The target is the META domain-containing protein from Spirosoma, in a stretch that may be one domain of the full protein.

Target sequence: MNRLTVMRQFLLSTVVGLALMGCTQNQVDPADQAPSATIQAMRASFGSLEGNWLLSNYKHSPLPASQQNRATLVLTKQADDALQLGGRSFINHYGGSFSLDETKGLLVSTDPLISTKMGGSTEDMQAETTYYNLLTKVTYFELPSDGQLELYTGPKEDRDTEVLYFTKK

Starting binder, a 75-residue minibinder: MLKSKKLMIVIEYPDDPDEFKLFFIEREELPEYREELLEAFKEAGGPAFIVGLEDGDDEVRADNFEEFKEKLKEI

Structure prediction before any mutation:
Amino acid sequence: MNRLTVMRQFLLSTVVGLALMGCTQNQVDPADQAPSATIQAMRASFGSLEGNWLLSNYKHSPLPASQQNRATLVLTKQADDALQLGGRSFINHYGGSFSLDETKGLLVSTDPLISTKMGGSTEDMQAETTYYNLLTKVTYFELPSDGQLELYTGPKEDRDTEVLYFTKK
Amino acid sequence: MLKSKKLMIVIEYPDDPDEFKLFFIEREELPEYREELLEAFKEAGGPAFIVGLEDGDDEVRADNFEEFKEKLKEI
């Protein structure tokens, strides 16, 4: 029974557009407007990240069955290049944001993540610490199929890159 | 007293630990959402957490509806 409700933030846009009169995109050299293919692909699908996601597993550090599908990741559009993130990890509720940087890729722009301060079992506290550490290292994402999300903590071509696997709730 | 401009508000369901309501609200907009938040607490049951997103020490907890109502006024 998922009663997850995500509300949009208001009035962050009140700062948008202040004193940007000299910035026109039409005057930029086409080569200067060509960010990497990886970043362009992420920009094209960034809005598709919105939703409620469950952490199913990691690529290299398998979750035990008791920890699969417990941690949630809730993504809500904040701006064209920013998502509000939140959810419940293994014990605590947490919050932060993702931003899409033209050079560095997908970044958790709140480091450290903001978290409630409940305690739990040693296993759950360790799982939560691991989740927060990996999530803050994310630089890239893919949506390989409907309802599947992969967050990469490094280059996709690096076989040692850890990956967080999510399924849609 | 919370200082953050941006708030995360979580309202739990006492009979379902895997369910929660989650709100991201600018502090200055909180009066506009107060009635919706109070109705959300009535539906879910609590407890609730009000967490500042700009300072990890910015957190208050409300265990029941009257406490939540009072905490929302104090912010």

All the structures and binding effects described here are computed predictions; none has been measured.

### E29D and L37I

The first mutant changes two residues of the binder's first helix. Glu29 makes only a glancing contact with the target's Gln9, and Leu37 has no lasting contact at all. E29D shortens an acidic side chain by one carbon; L37I swaps one greasy side chain for another of the same size.

The pair ranks lower than its parent, the starting design, which therefore stays the parent. Neither Asp29 nor Ile37 touches the target steadily. Elsewhere, the binder's Glu19 picks up a salt bridge with the target's Lys169, and even that doesn't rescue the ranking. The contacts don't explain the loss, and the two mutations can't be separated.

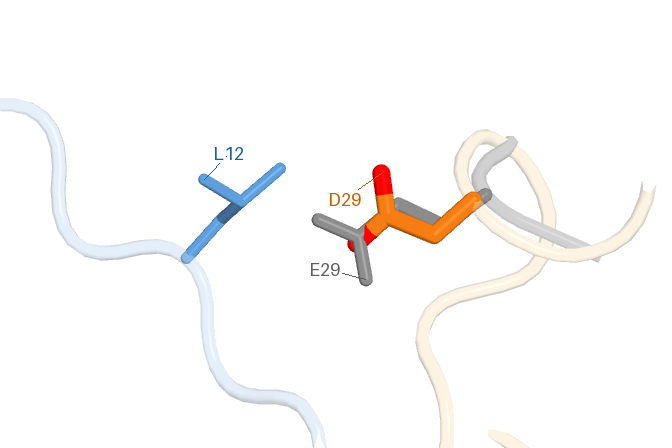
Close-up of E29D, with the old side chain in gray, the new one in orange and the target's Leu12 in blue. These views use one predicted model apiece and draw its polar contacts as dashes; the text goes by what most predictions agree on, which may be fewer bonds.

### F49Y

Phe49 sits on the binder's third strand, its ring against the target's His93, Thr116 and Met118. F49Y keeps the ring and adds a hydroxyl.

The mutation is predicted to be neutral, and the parent stays. Tyr49 rests on the same three residues. Probably the aromatic ring does most of the work here, and the extra polar group neither helps nor hurts.

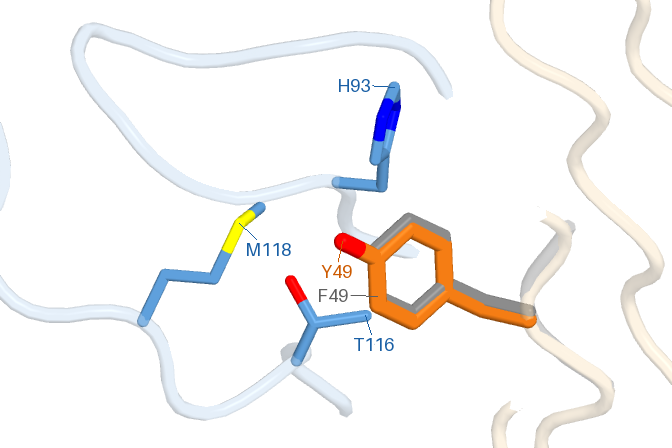
Close-up of F49Y beside the target's His93, Thr116 and Met118.

### K21A

Lys21, on the binder's second strand, lightly brushes the target's Arg3 and Thr5. K21A removes the charge and nearly all of the side chain.

Again the mutant ranks level with the parent, which is kept. Ala21 has only a slight contact with the target's Leu4. The likely reading is that a lysine with so little to hold, and a like-charged arginine nearby, has little to lose.

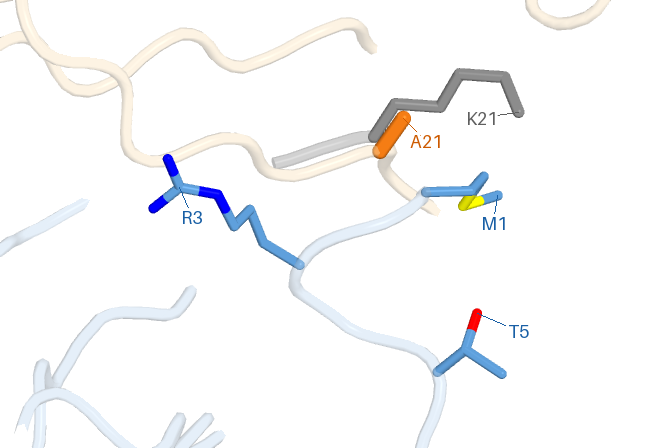
Close-up of K21A with the target's Met1, Arg3 and Thr5.

### F23Y

Two residues along the same strand, Phe23 packs against the target's Met7. F23Y adds a hydroxyl to the ring.

No real change in affinity is expected, so the parent carries on. Tyr23 keeps only a loose touch on Met7. That weakened contact seems to cost little, which suggests this edge of the interface contributes modestly.

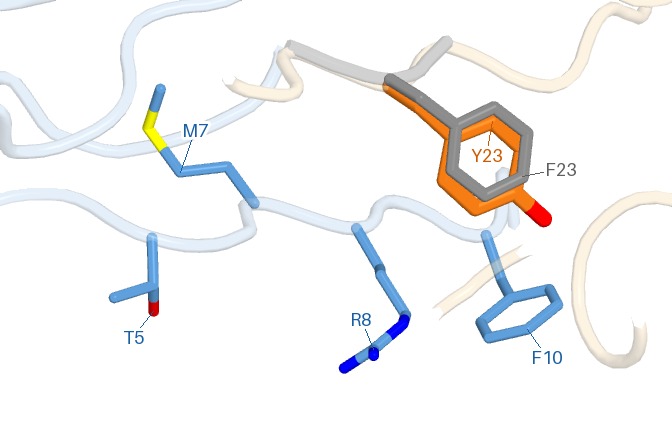
Close-up of F23Y with the target's Thr5, Met7, Arg8 and Phe10.

### P17E

Pro17 lies in a loop of the binder, where its backbone hydrogen-bonds to the target's Arg88. P17E puts an acidic side chain near that basic residue, which on paper invites a salt bridge.

The mutant ranks about the same, and the parent is unchanged. The binder's pose shifts, yet the contact with Arg88 is still the backbone hydrogen bond, and no salt bridge appears. Since the backbone makes the contact, the side chain may matter little.

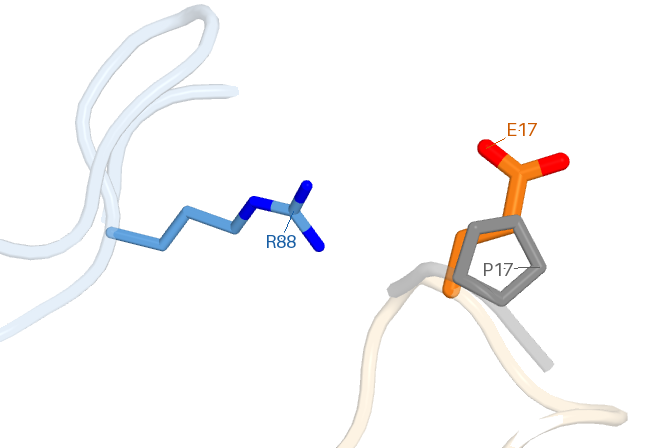
Close-up of P17E with the target's Arg88.

### Y33F and L53M

This mutant again carries two mutations. Tyr33, on the first helix, packs against the target's Met7 and Phe10; Y33F strips off its hydroxyl. Leu53, in a loop, packs against the target's Gly95 and Ile114; L53M trades a branched side chain for a longer, more flexible one.

Together they are predicted to be beneficial, and the double mutant becomes the new parent. Phe33 loses its steady contacts, while Met53 still covers Gly95 and Ile114. Methionine clearly suits that greasy patch, but so did leucine, so the contacts don't say where the gain comes from. The credit stays shared.

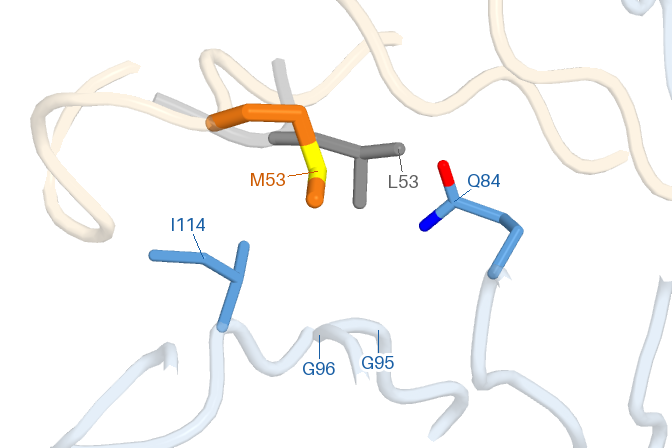
Close-up of L53M with the target's Gln84, Gly95, Gly96 and Ile114.

### E59R

Glu59 is on the binder's fourth strand. It packs against the target's Thr116, and its side chain hydrogen-bonds to the backbone of Lys117. E59R reverses the charge.

The outcome is neutral, and the parent stays. The pose shifts, and Arg59 now lies along Lys117, one positive charge close to another, without the old hydrogen bond. Perhaps the new packing makes up for the lost bond and the like charges.

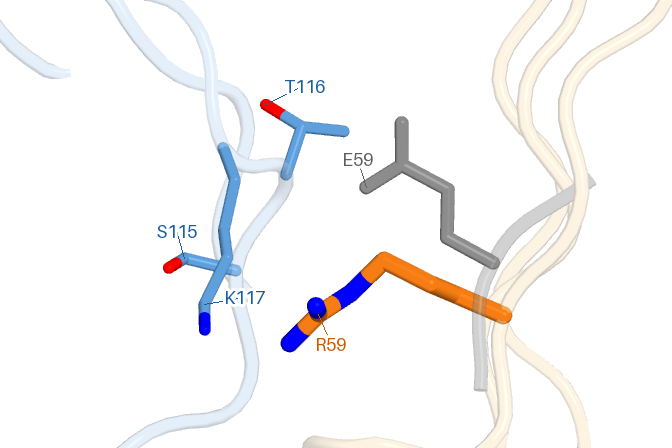
Close-up of E59R with the target's Ser115, Thr116 and Lys117.

### K6E

Lys6, on the first strand, hydrogen-bonds to the target's Gln84. K6E reverses its charge.

This one ranks lower, and the parent is retained. Glu6 finds no steady partner, and the pose moves: the binder's Tyr13 and Glu19 gain packing on the target's Arg3, while Met53 lets go of Gly95. The lost hydrogen bond to Gln84 is a plausible part of the cost.

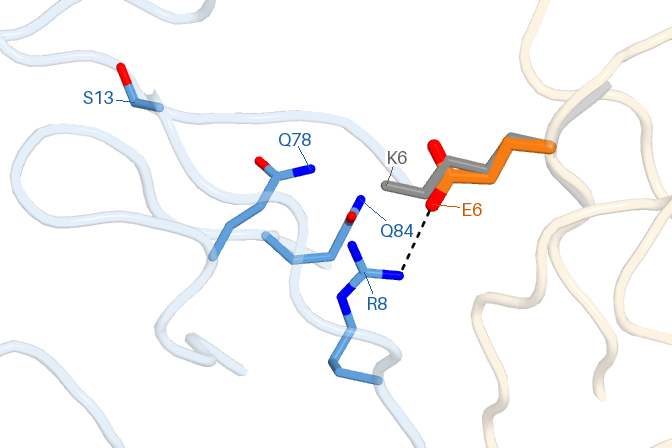
Close-up of K6E with the target's Arg8, Ser13, Gln78 and Gln84.

### F20M and L22I

Now two neighbors on the second strand change together. Phe20 packs against the target's Gly87, Arg88 and His93, and Leu22 against Val74 and Gly86. F20M replaces an aromatic ring with a flexible chain; L22I moves a branch point.

The pair is predicted to be deleterious, and the parent holds its place. Ile22 keeps both of its contacts, but Met20 loses Arg88. With a shift in pose, the binder's Met8 trades His93 for Gly95, and Met53 loses Gly95. Asp18 gains a salt bridge with Arg88 and packing on Lys169, evidently not enough to compensate. Loss of the aromatic ring may be to blame, though the two mutations were never tested apart.

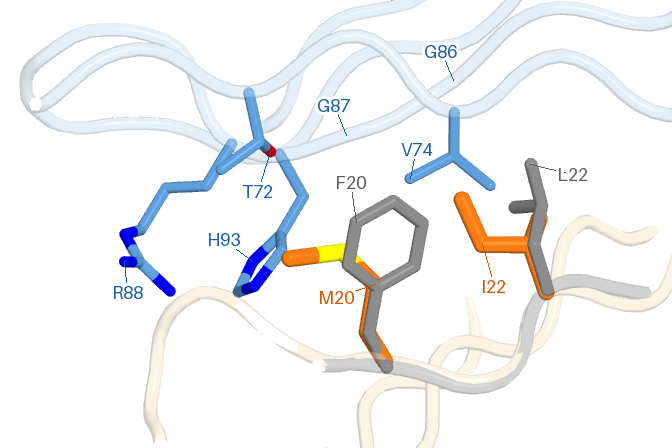
Close-up of F20M and L22I with the target's Thr72, Val74, Gly86, Gly87, Arg88 and His93.

### P17K

Back to the loop at position 17, where the parent's proline still offers its backbone to the target's Arg88. P17K places a positive charge near that arginine, the opposite of P17E.

The mutant ranks alongside the parent, which remains. The pose shifts, the backbone hydrogen bond to Arg88 survives, and the backbone of Asp18 gains one to Lys169. Acid and base give the same result here, consistent with a position that works through its backbone.

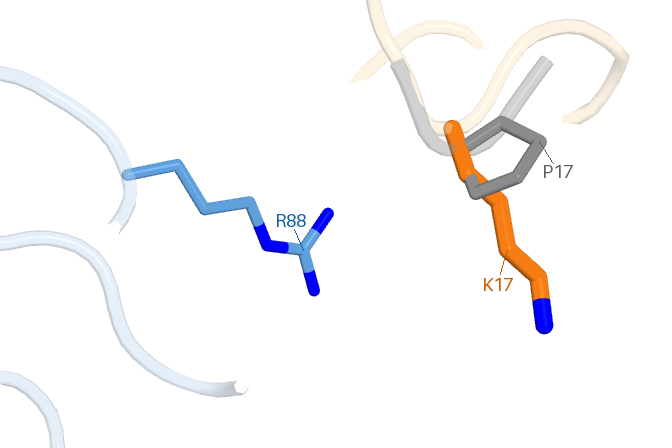
Close-up of P17K with the target's Arg88.

### E59Q

Position 59 returns too. The parent's Glu59 packs on the target's Thr116 and hydrogen-bonds through its side chain to the backbone of Lys117. E59Q keeps the shape and drops the charge.

The mutation is expected to enhance affinity, and E59Q joins the parent. After a shift in pose, the side chain of Gln59 hydrogen-bonds to the backbone of both Ser115 and Lys117, and it packs on Thr116 and Lys117. A neutral, polar amide seems well matched to exposed backbone.

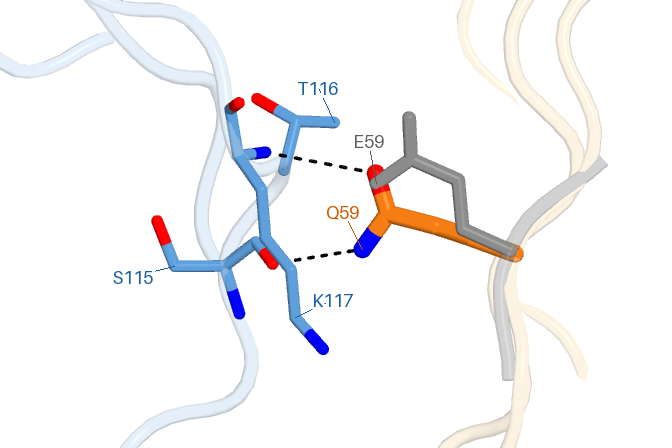
Close-up of E59Q with the target's Ser115, Thr116 and Lys117.

### E19N

Glu19 is a loop residue with no steady contact in the current parent. E19N shortens it and removes its charge.

Affinity is expected to drop sharply, and the parent stays. Asn19 touches nothing steadily either. Farther away, Phe33 gains packing on the target's Val6, and Gln59 loses its hydrogen bond to the backbone of Ser115. That loss may contribute, but nothing at position 19 itself accounts for so large an effect.

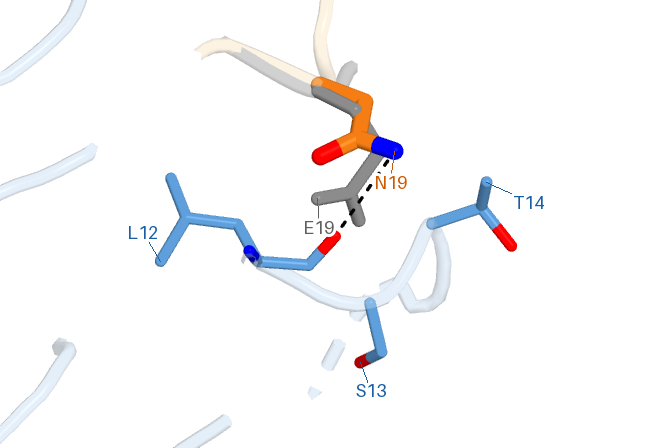
Close-up of E19N with the target's Leu12, Ser13 and Thr14.

### D18E and E54R

Two loop residues change next. Asp18 grazes the target's Lys169, and Glu54 grazes Ile114. D18E lengthens an acid; E54R turns an acid into a base.

The double mutant ranks far lower, so the parent is kept. Glu18 lightly touches Leu4 and Lys169, and Arg54 has no steady contact. The pose shifts, Phe49 comes away from His93, and Gln59 loses its bond to the backbone of Ser115. Those losses fit the poor ranking, but not which mutation causes them.

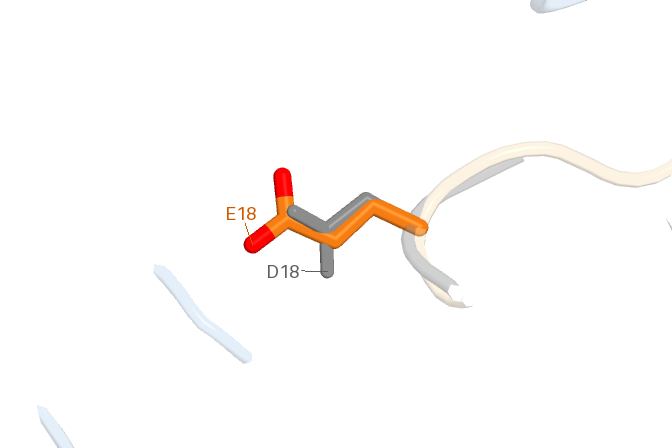
Close-up of D18E, where no target residue is close enough to be drawn.

### D55V

Asp55, in the same loop as Glu54, packs against the target's Pro112. D55V exchanges a charged side chain for a greasy one, which might look like a better match for proline.

It ranks lower, and the parent goes on unchanged. Val55 still packs against Pro112, with no new partner. So the mutation gives up a charge without widening the contact; beyond that, the contacts don't explain the loss.

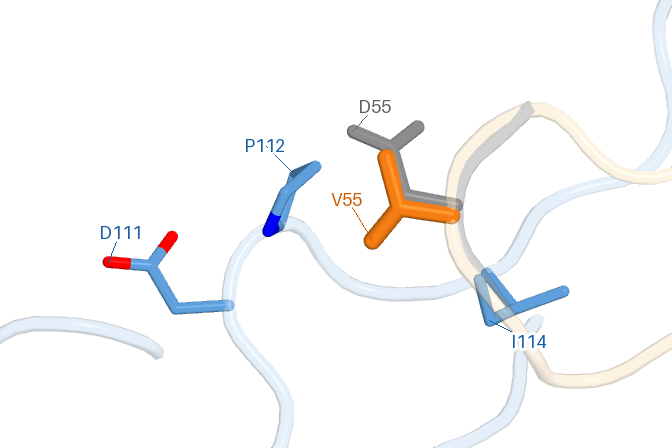
Close-up of D55V with the target's Asp111, Pro112 and Ile114.

### E19Q and L22Y

Here Glu19, still without a steady contact, becomes its neutral amide, and Leu22, which packs on the target's Gly86, becomes a large aromatic.

The pair is predicted to be strongly deleterious, and the parent survives. Gln19 gains nothing, and Tyr22 barely reaches Gly86. The pose shifts: Met8 moves onto Ile114 and Ser115, Val51 packs on Thr116, and Gln59 again loses the backbone of Ser115. Tyrosine's bulk may fit poorly at position 22, but E19Q could share the blame.

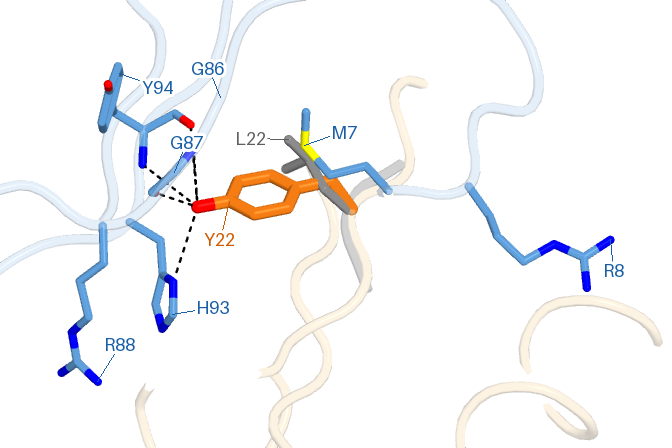
Close-up of L22Y with the target's Met7, Arg8, Gly86, Gly87, Arg88, His93 and Tyr94.

### Q59M

The parent's Gln59 hydrogen-bonds through its side chain to the backbone of Ser115 and Lys117 and packs on Thr116 and Lys117. Q59M keeps a similar length but gives up the polar end.

The mutant ranks far below the parent, which stays. Met59 packs only on Thr116, and both hydrogen bonds are gone. The pose shifts, and Phe49 leaves His93. New contacts appear, including a salt bridge between the binder's Glu36 and the target's Arg8, without saving it. Methionine can't replace the amide's hydrogen bonds, which is the likeliest reason.

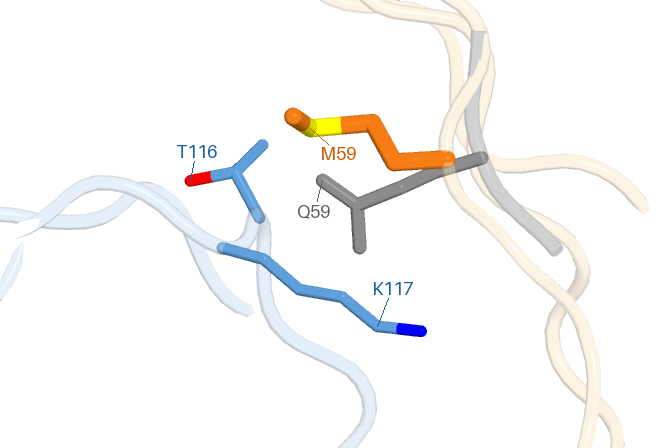
Close-up of Q59M with the target's Thr116 and Lys117.

### K6M

Lys6 still hydrogen-bonds to the target's Gln84. K6M replaces its charged end with a greasy one.

Predicted affinity falls heavily, and the parent is retained. Met6 packs on the target's Phe10 in a shifted pose, but the bond to Gln84 is gone, as it was with K6E. Losing that polar contact probably outweighs the new greasy one.

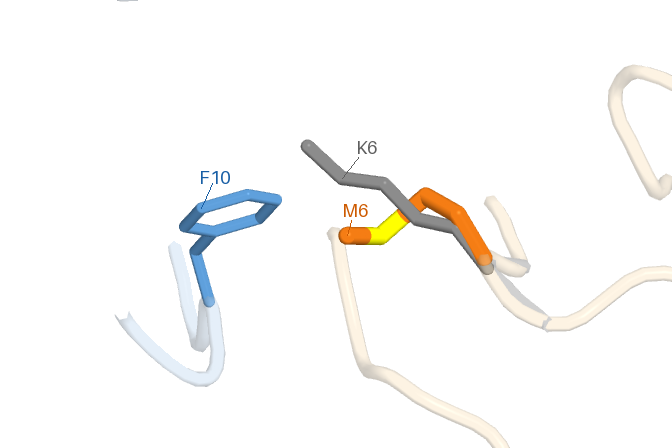
Close-up of K6M with the target's Phe10.

### D18A

Asp18 grazes the target's Lys169, an acid near a base. D18A cuts it back to a methyl group.

The mutation is predicted to be beneficial, and D18A enters the parent. Ala18 touches Lys169 just as lightly. Apparently the aspartate's charge was earning little from that lysine, though the contacts don't show where the gain arises.

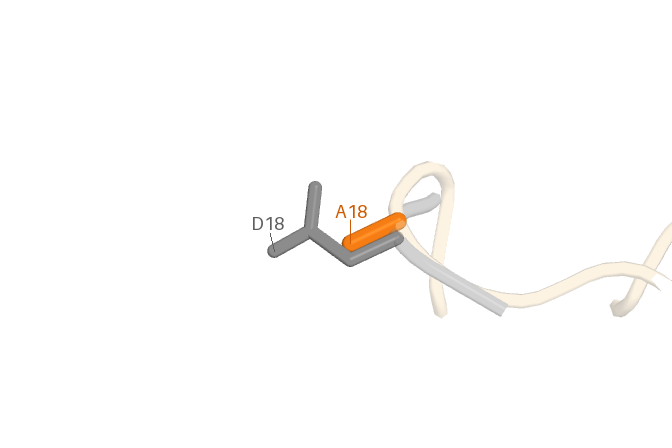
Close-up of D18A, where no target residue is close enough to be drawn.

### The final design

The last parent is the best design overall. It carries D18A, Y33F, L53M and E59Q, and it ranks far above the starting design.

Final binder: MLKSKKLMIVIEYPDDPAEFKLFFIEREELPEFREELLEAFKEAGGPAFIVGMEDGDDQVRADNFEEFKEKLKEI

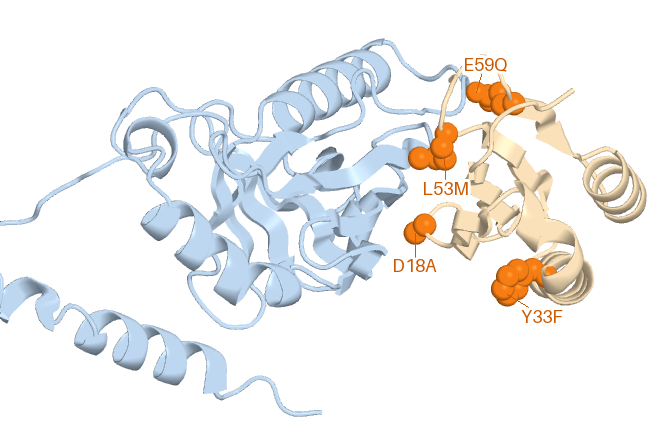
The whole final complex, with the target in pale blue, the binder in pale orange and the side chains that differ from the start as orange spheres.

### What this target wants from a binder

The predictions favor a greasy and aromatic center with polar contacts around it. In the final model, Met8, Val10, Phe20 and Phe49 gather around the target's His93. An aromatic side chain is favored at position 49, where phenylalanine and tyrosine do equally well. Phenylalanine also looks the safer choice at position 20, though its only replacement came together with L22I. Leucine is the best side chain seen at position 22, but both alternatives there were tested in pairs. Met53 covers Gly95 and Ile114, and its benefit is shared with Y33F.

Around that center, charge and polarity need matching. Glu12 pairs with Arg88, and Asp57 with Lys117. Position 59 favors a neutral, polar glutamine that can reach the target's backbone; glutamate and arginine rank lower, and methionine far lower. Lysine is favored at position 6, where both glutamate and methionine lose the bond to Gln84, although that bond isn't among the main contacts of the final model.

Position 17 tolerates proline, glutamate or lysine, because its backbone makes the contact. At position 18, alanine is preferred to aspartate. Glu19 is best left alone: its replacements rank far lower, one of them in a pair, for reasons the contacts don't reveal. Above all, the predictions warn against greasy side chains where a polar contact is already working, and against assuming that any opposite charge nearby will pay off.